User: The target is a bacterial ATP-dependent RNA helicase HrpB C-terminal domain-containing protein: MCEVLWGMLSYGQQQEVRSIAPSHITVPAGSEIRLEYRLGTEAPVLRVRLQECFGLADTPAVDRGRRPVLMELLSPGFKPVQLTSDLRSFWSGTYFEVRKELRRRYPKHSWPENPLEAEAVRGVQKRR

The starting antibody Fv is: VH: QVQLQESGPGLVAPSQSLSITCTVSGFSLTDYDVNWVRQPPGKGLEWLGMIDGEEEIYYNSALKSRLSISKDNSKSQVFLKMNSLHTDDTARYYCARLFTQNKAYWGQGTTLTVSS VL: DIVLTQSPASLSASVGETVTITCRASGNILIFFAWYQQKQGKSPQLLVYYAKYLADGVPSRFSGSGSGTQYSLKINSLQPEDFGSYYCQHDYFDSVTFGGGTKLEIK

Structure prediction before any mutation:
Amino acid sequence: MCEVLWGMLSYGQQQEVRSIAPSHITVPAGSEIRLEYRLGTEAPVLRVRLQECFGLADTPAVDRGRRPVLMELLSPGFKPVQLTSDLRSFWSGTYFEVRKELRRRYPKHSWPENPLEAEAVRGVQKRR
Amino acid sequence: QVQLQESGPGLVAPSQSLSITCTVSGFSLTDYDVNWVRQPPGKGLEWLGMIDGEEEIYYNSALKSRLSISKDNSKSQVFLKMNSLHTDDTARYYCARLFTQNKAYWGQGTTLTVSS
Amino acid sequence: DIVLTQSPASLSASVGETVTITCRASGNILIFFAWYQQKQGKSPQLLVYYAKYLADGVPSRFSGSGSGTQYSLKINSLQPEDFGSYYCQHDYFDSVTFGGGTKLEIK
Repeated sequence: MCEVLWGMLSYGQQQEVRSIAPSHITVPAGSEIRLEYRLGTEAPVLRVRLQECFGLADTPAVDRGRRPVLMELLSPGFKPVQLTSDLRSFWSGTYFEVRKELRRRYPKHSWPENPLEAEAVRGVQKRR
Repeated sequence: QVQLQESGPGLVAPSQSLSITCTVSGFSLTDYDVNWVRQPPGKGLEWLGMIDGEEEIYYNSALKSRLSISKDNSKSQVFLKMNSLHTDDTARYYCARLFTQNKAYWGQGTTLTVSS
Repeated sequence: DIVLTQSPASLSASVGETVTITCRASGNILIFFAWYQQKQGKSPQLLVYYAKYLADGVPSRFSGSGSGTQYSLKINSLQPEDFGSYYCQHDYFDSVTFGGGTKLEIK
């Protein structure tokens, strides 16, 4: 049903829908992550591991960039460690408190002091 | 459909060990943490511990010396072992996905009675 | 280690009343905060997550609020199905904590 309705839209109409309510967001590590649209939240939820977001300065947004997603940031083991819709503020502050705990529990993973200049990865630290 | 189901021995004597299995379906154990929670009759909920998607294990500090949590990802099973049982360990034992999301998933629980 | 102090421990109210249950934390940074309802003989059911968002299927007469160390669950216009036990819960990194519970009984 949805595929038939989608196919009835022009290319321009399809692009307009994608700019307002995308189904997925690609993060710096290359993962395409499904957005969770909930009636009880102002914005969709992006559930993603923190190390997959290194290099991402600002919170991804929907509705043509007007609505930042709610980021549920996860440990390498997919345990929630932070909730934010202001990723820039997170990197400059709370990240360092979270980093202390992540380094202790996941010492083989990279937890850079400068996450904006770091390579995003899905797993343990790559050799450089 | 996400489901969790506990199975355990029901009745165990004091000083012996408990082994409970949580069988999950509808999700991969590599993608979510699974928690153990107990509830003594007529009392509140007490968190026992959890195991995450990369097999890091976290325990309630008051019970840590008696607890062991492990899992088998290929069988979709999580295991709880508790040693040196006391009558105070009598409770309903649950496995659950507890971290805050729009849904939480609990098993039905299995009752353990510790009695001679 | 965060301790959750939930109050009151029990509460009697009539259908149609509005009640508030509170949960006080011993420390800050509690955005992973949830409320559960448990009916006798059943597993707990999620009501509120991230302190303020309603779980799927939860009626709008429920609302969660709070920040820092103080959190509340409000139930407007109580219905017969709302009687039971309520628990607050906090998840922080390497531990999960539950409040002591509130038994909500019909007056």

Where do they meet?

Model: At a site comprising the loop from S75 to P80, strands carrying E72 and V81 to L83, and a helix bearing E101, R104 and R105, followed by Y106. The structures and binding effects here are all computed, not measured. H: and L: mark heavy and light chain residues, numbered sequentially along each chain; unprefixed residues are the target's.

User: H:Y58 lies against R105 and hydrogen-bonds to Y106, while L:I31 touches Q82 and L83. What does H:Y58D+L:I31L do?

Model: Predicted affinity stays about level. The aspartate forms a salt bridge with R105, and the leucine touches V81. Charge pairing may simply compensate for the lost ring. The starting design remains the incumbent, the best so far.

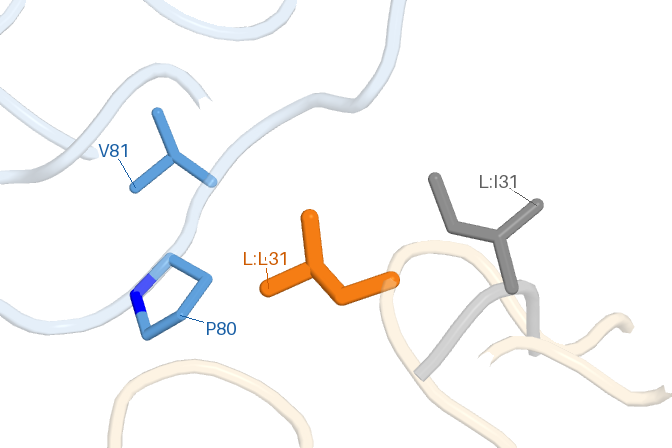
L:I31L near P80 and V81, with the old binder laid onto the new pose, the old side chain gray, the new orange and the target blue. Throughout, dashed lines are the polar contacts of just the one model drawn; the text counts only contacts that most of the models share.

User: Consider H:E54N+H:Y58Q+L:F93L+L:D94R. Besides H:Y58, this replaces H:E54 against P76 and G77, L:F93 against K79, V81, E101 and L102, and L:D94, paired with R104.

Model: The modelled interaction gets weaker, and no reliable pose emerges. An arginine facing R104 could turn attraction into repulsion, but any of the changes might contribute.

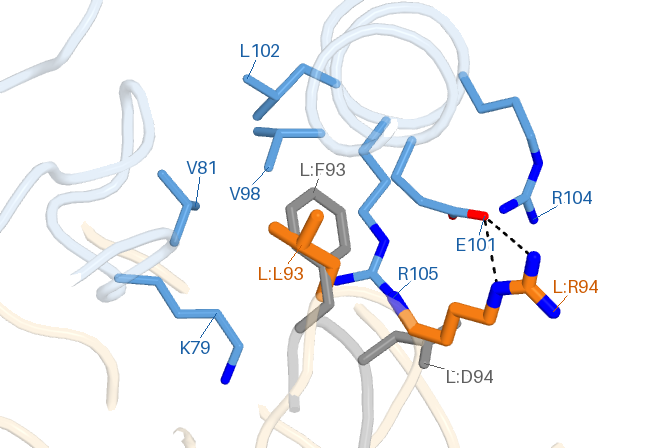
L:F93L+L:D94R with K79, V81, E101, R104 and R105.

User: What about H:Y58D+H:N102G, where H:N102 rests against R38?

Model: The prediction is essentially unchanged. H:D58 again pairs with R105, while the glycine only grazes R38, suggesting that the asparagine's contact matters little here.

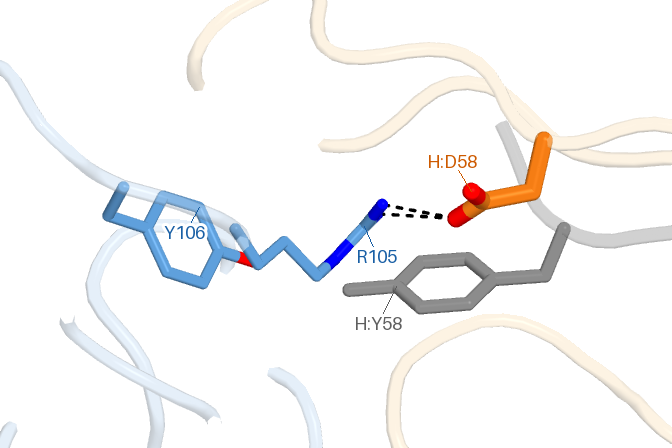
H:Y58D beside R105 and Y106.

User: L:F32, in CDR-L1, lies along P80 to L83. How does H:Y58D+L:F32R fare?

Model: It gives a predicted gain and becomes the incumbent. L:R32 forms a salt bridge with E101 and hydrogen-bonds to the V81 backbone, despite the like charge of K79 nearby. H:D52 joins H:D58 in pairing with R105. Since the earlier H:Y58D mutants were neutral, the arginine probably makes the difference, its long side chain combining packing with polar bonds.

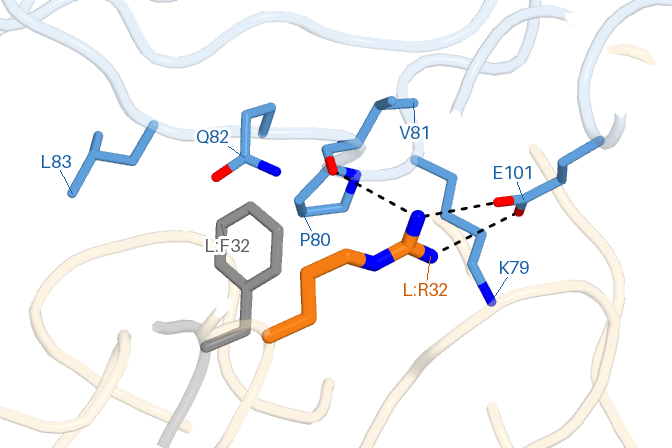
L:F32R with K79 to L83 and E101.

User: Now H:F99A+H:T100V+L:L30I+L:Y50R. H:F99 grazes P80, H:T100 rests on it, and the L:L30 backbone bonds to Q82. L:Y50 hydrogen-bonds to E72 and lies against Q82 and L83.

Model: The predicted loss is large, with no trustworthy pose. Arginine might complement E72 yet replace the tyrosine's flat packing surface poorly, though that change is not isolated.

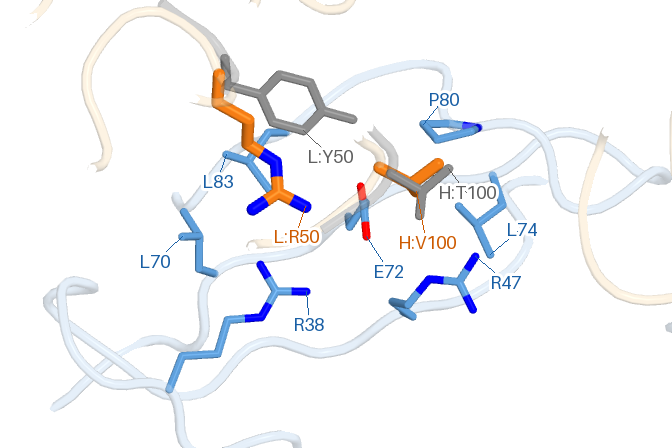
L:Y50R+H:T100V near E72, P80 and L83, with the mutant laid onto the earlier design's pose.

User: And H:D58R+L:L30D, at the residues contacting R105 and Q82?

Model: Predicted affinity is lower. H:R58 puts positive charge beside R105, and L:D30 loses the Q82 bond. The H:D52 bridge to R105 and the L:R32 bridge to E101 also vanish. Repulsion is a plausible cause, as is disturbance of CDR-L1.

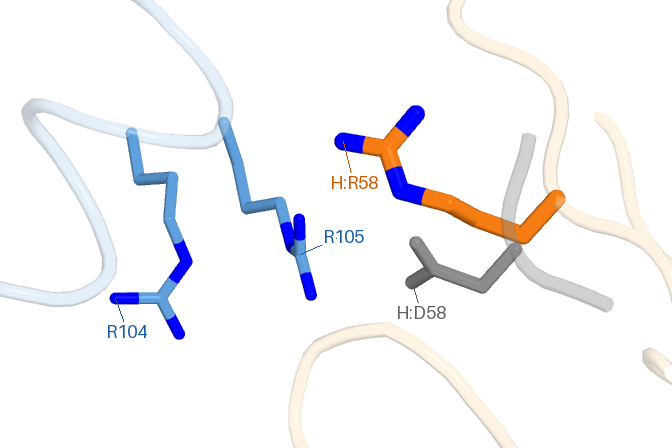
H:D58R beside R104 and R105.

User: H:D52 touches G77, pairs with R105 and hydrogen-bonds to Y106. L:Y53 covers T41, L70 and L83 and bonds to E42. What follows from H:D52K+L:Y53E?

Model: The modelled interaction gets much weaker, leaving the pose uncertain. Lysine probably repels R105 and cannot accept the Y106 hydrogen bond, while glutamate offers the leucines less hydrophobic surface.

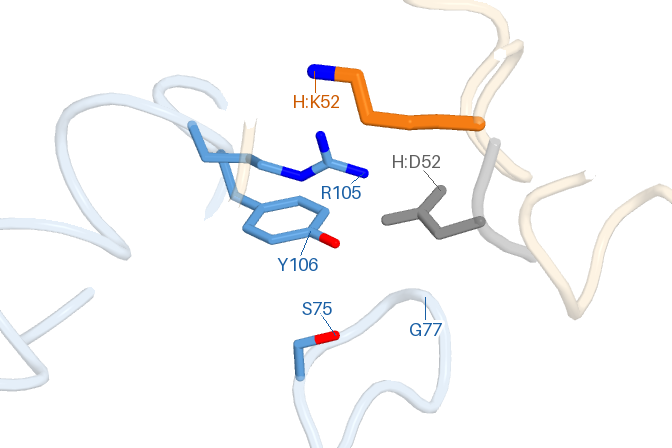
H:D52K with S75, G77, R105 and Y106.

User: H:N102D+L:Y49I alters two neighbours of R38: the asparagine touches it, and the framework tyrosine hydrogen-bonds to it.

Model: That brings a predicted loss. H:D102 touches R38 without forming a salt bridge, L:I49 makes no lasting contact, and L:R32 loses E101. The added charge apparently fails to make up for the lost bonds.

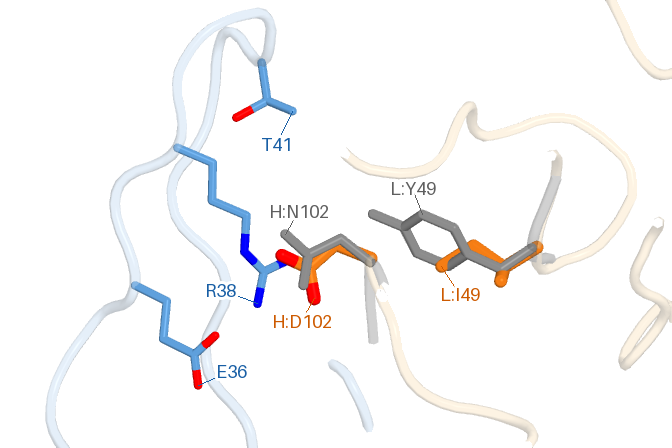
H:N102D+L:Y49I near E36, R38 and T41.

User: What of H:D52L+L:D56Y? The first aspartate contacts G77, R105 and Y106; the second has no steady partner.

Model: Predicted affinity is far lower. Although L:Y56 reaches L39, H:L52 only brushes the target, and H:G53 and H:E54 lose their contacts with P76 and G77. The aspartate's polar bonds probably hold CDR-H2 against this loop.

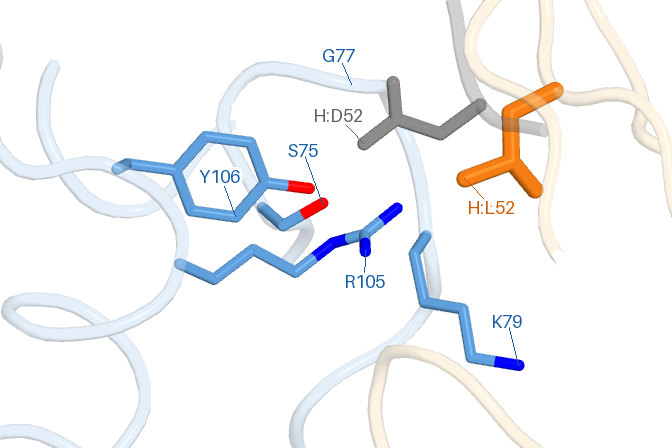
H:D52L with S75, G77, K79, R105 and Y106.

User: Take H:E54I+H:D58E+L:R32M+L:D91W. H:E54 touches P76 and G77 and bonds to H109. The others pair with R105, E101 and K79, respectively.

Model: Predicted affinity holds roughly steady, so the incumbent stays. H:I54 lies against P76, G77 and Y106, H:E58 keeps the R105 bridge, L:M32 covers P80 and V81, and L:W91 skims P80. New packing and a bridge from L:D94 to R105 may offset the lost polar contacts.

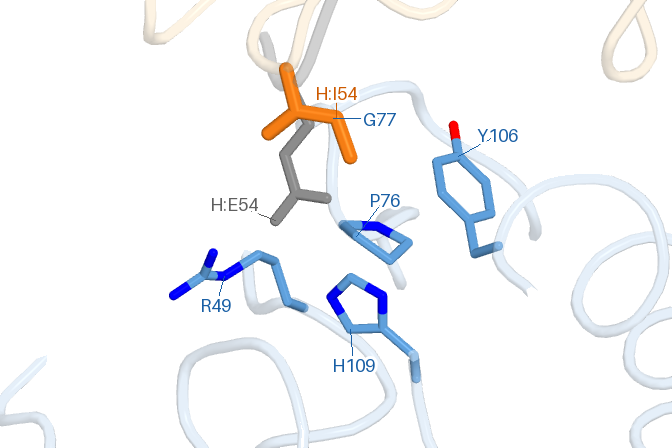
H:E54I with R49, P76, G77, Y106 and H109.

User: H:Q101, in CDR-H3, hydrogen-bonds to E36 and touches R47. With L:L30 bonded to Q82, how does H:Q101L+L:L30V compare?

Model: The modelled interaction gets weaker. H:L101 touches V45 but cannot make the side-chain hydrogen bond, and L:V30 loses steady contact. The H:D52 and L:R32 bridges go too. The charged surroundings may suit glutamine better, though the branched valine could also unsettle CDR-L1.

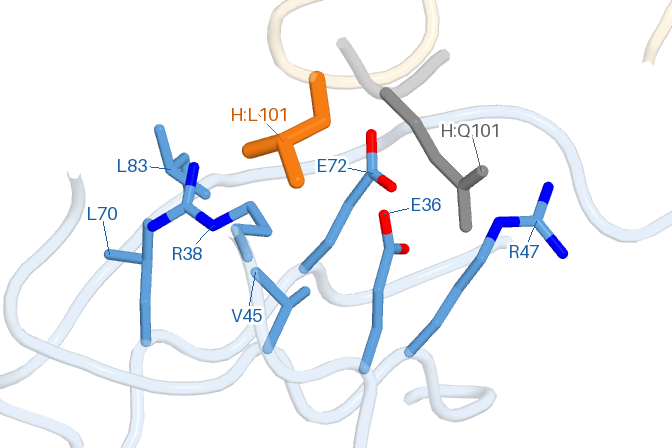
H:Q101L among E36, R38, V45, R47 and E72.

User: In H:D33V+L:F93G, the aspartate being replaced rests against K79 and the phenylalanine against E101.

Model: Predicted affinity is higher, making this the incumbent. H:V33 still packs against K79, and the backbones of L:G93 and L:D91 hydrogen-bond to it, although the L:D91 salt bridge is lost. Glycine may let CDR-L3 settle closer while valine suits the lysine's hydrocarbon stem; their contributions cannot be separated.

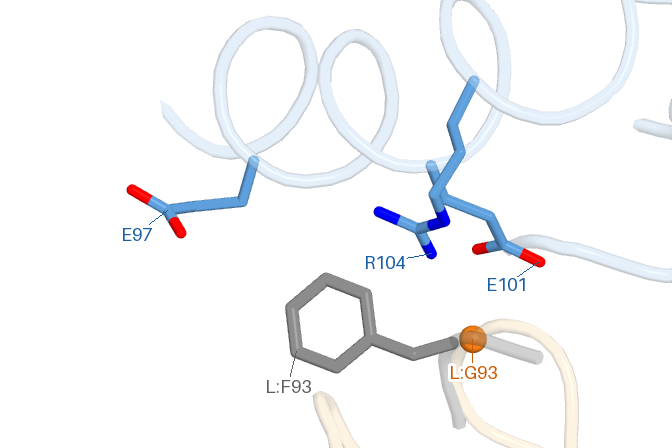
L:F93G near E97, E101 and R104.

User: H:F99 only grazes P80, and H:T100 grazes both E72 and P80. What happens with H:F99G+H:T100Q?

Model: There is no clear predicted shift. The glutamine rests on P80, while L:Y50 loses its E72 bond. The phenylalanine ring seems dispensable here.

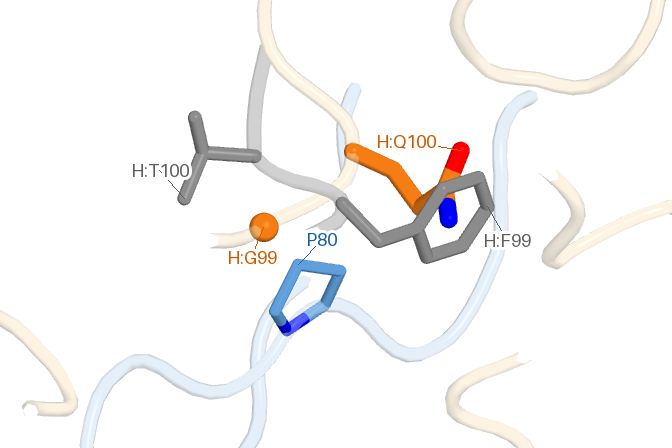
H:F99G+H:T100Q beside P80.

User: H:D58Y+L:I31N restores tyrosine at an R105 partner and replaces an isoleucine that brushes Q82 and L83.

Model: The modelled interaction is about as strong as before. H:Y58 lies against R105, H:E56 takes over charge pairing with it, and L:N31 has no steady contact. Neighbouring acids can apparently substitute for each other.

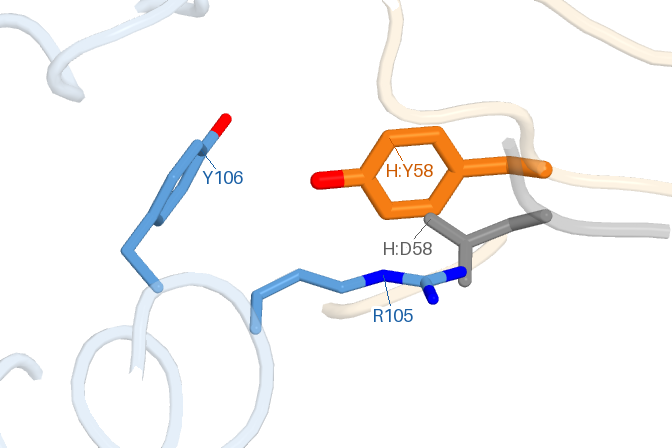
H:D58Y beside R105 and Y106.

User: How about H:D31E+H:E56V+H:F99G+L:Y49P? H:D31 skims R47 and F78, H:E56 touches Y106, H:F99 grazes P80, and L:Y49 bonds to R38.

Model: This mutant shows a predicted gain and becomes the incumbent. H:E31 packs against F78 and H:V56 against Y106, while H:G99 makes only glancing contact and L:P49 nothing steady. H:Q101 gains a backbone bond to E72. Removing two rings may let CDR-H3 reseat, but no single change can take the credit.

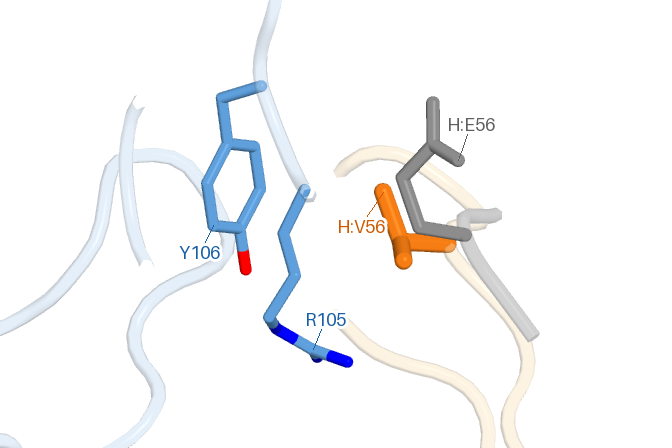
H:E56V beside R105 and Y106.

User: L:Y53 covers L70 and L83, and the L:G93 backbone bonds to K79. What does L:Y53E+L:G93V give?

Model: A predicted loss. L:E53 bridges to R38 but leaves the leucines, L:V93 loses the K79 bond, and H:Q101 loses R38 and E72. The new charge pair probably cannot repay the lost packing and hydrogen bonds.

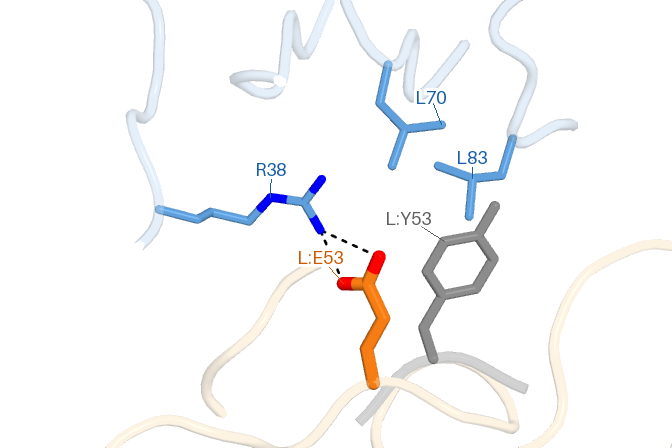
L:Y53E with R38, L70 and L83.

User: Which design is best overall, and what does this target want?

Model: The best carries H:D31E+H:D33V+H:E56V+H:Y58D+H:F99G+L:F32R+L:Y49P+L:F93G. Its predicted affinity is far higher than at the start, and its interface is confidently modelled.

Its sequence is: VH: QVQLQESGPGLVAPSQSLSITCTVSGFSLTEYVVNWVRQPPGKGLEWLGMIDGEEVIDYNSALKSRLSISKDNSKSQVFLKMNSLHTDDTARYYCARLGTQNKAYWGQGTTLTVSS VL: DIVLTQSPASLSASVGETVTITCRASGNILIRFAWYQQKQGKSPQLLVPYAKYLADGVPSRFSGSGSGTQYSLKINSLQPEDFGSYYCQHDYGDSVTFGGGTKLEIK

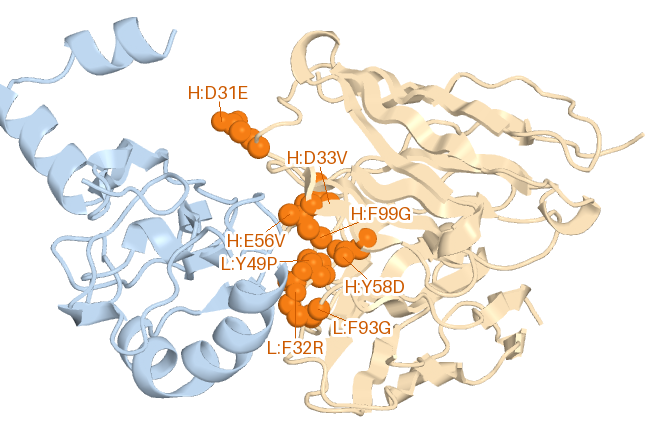
The whole final complex, with the target pale blue, the binder pale orange and side chains that differ from the start as orange spheres.

The predictions favor acids facing R104 and R105. They most clearly support H:D52, which bonds to Y106 while H:G53 holds the G77 backbone. L:D94 pairs with R104, and position H:58 accepts aspartate, glutamate or tyrosine. Around K79, they favor valine at H:33 together with glycine at L:93, allowing backbone hydrogen bonds. Arginine at L:32 suits P80 and V81, even though the final design lacks its E101 bridge. Tyrosines L:Y50 and L:Y53 cover the patch around L83, and polar H:Q101 links E36, R38 and E72.

The models disfavor positive charge facing the arginine-bearing helix, leucine at H:52, and replacing L:L30 or those two tyrosines, though each verdict comes from combined changes. An added salt bridge alone does not ensure a predicted gain.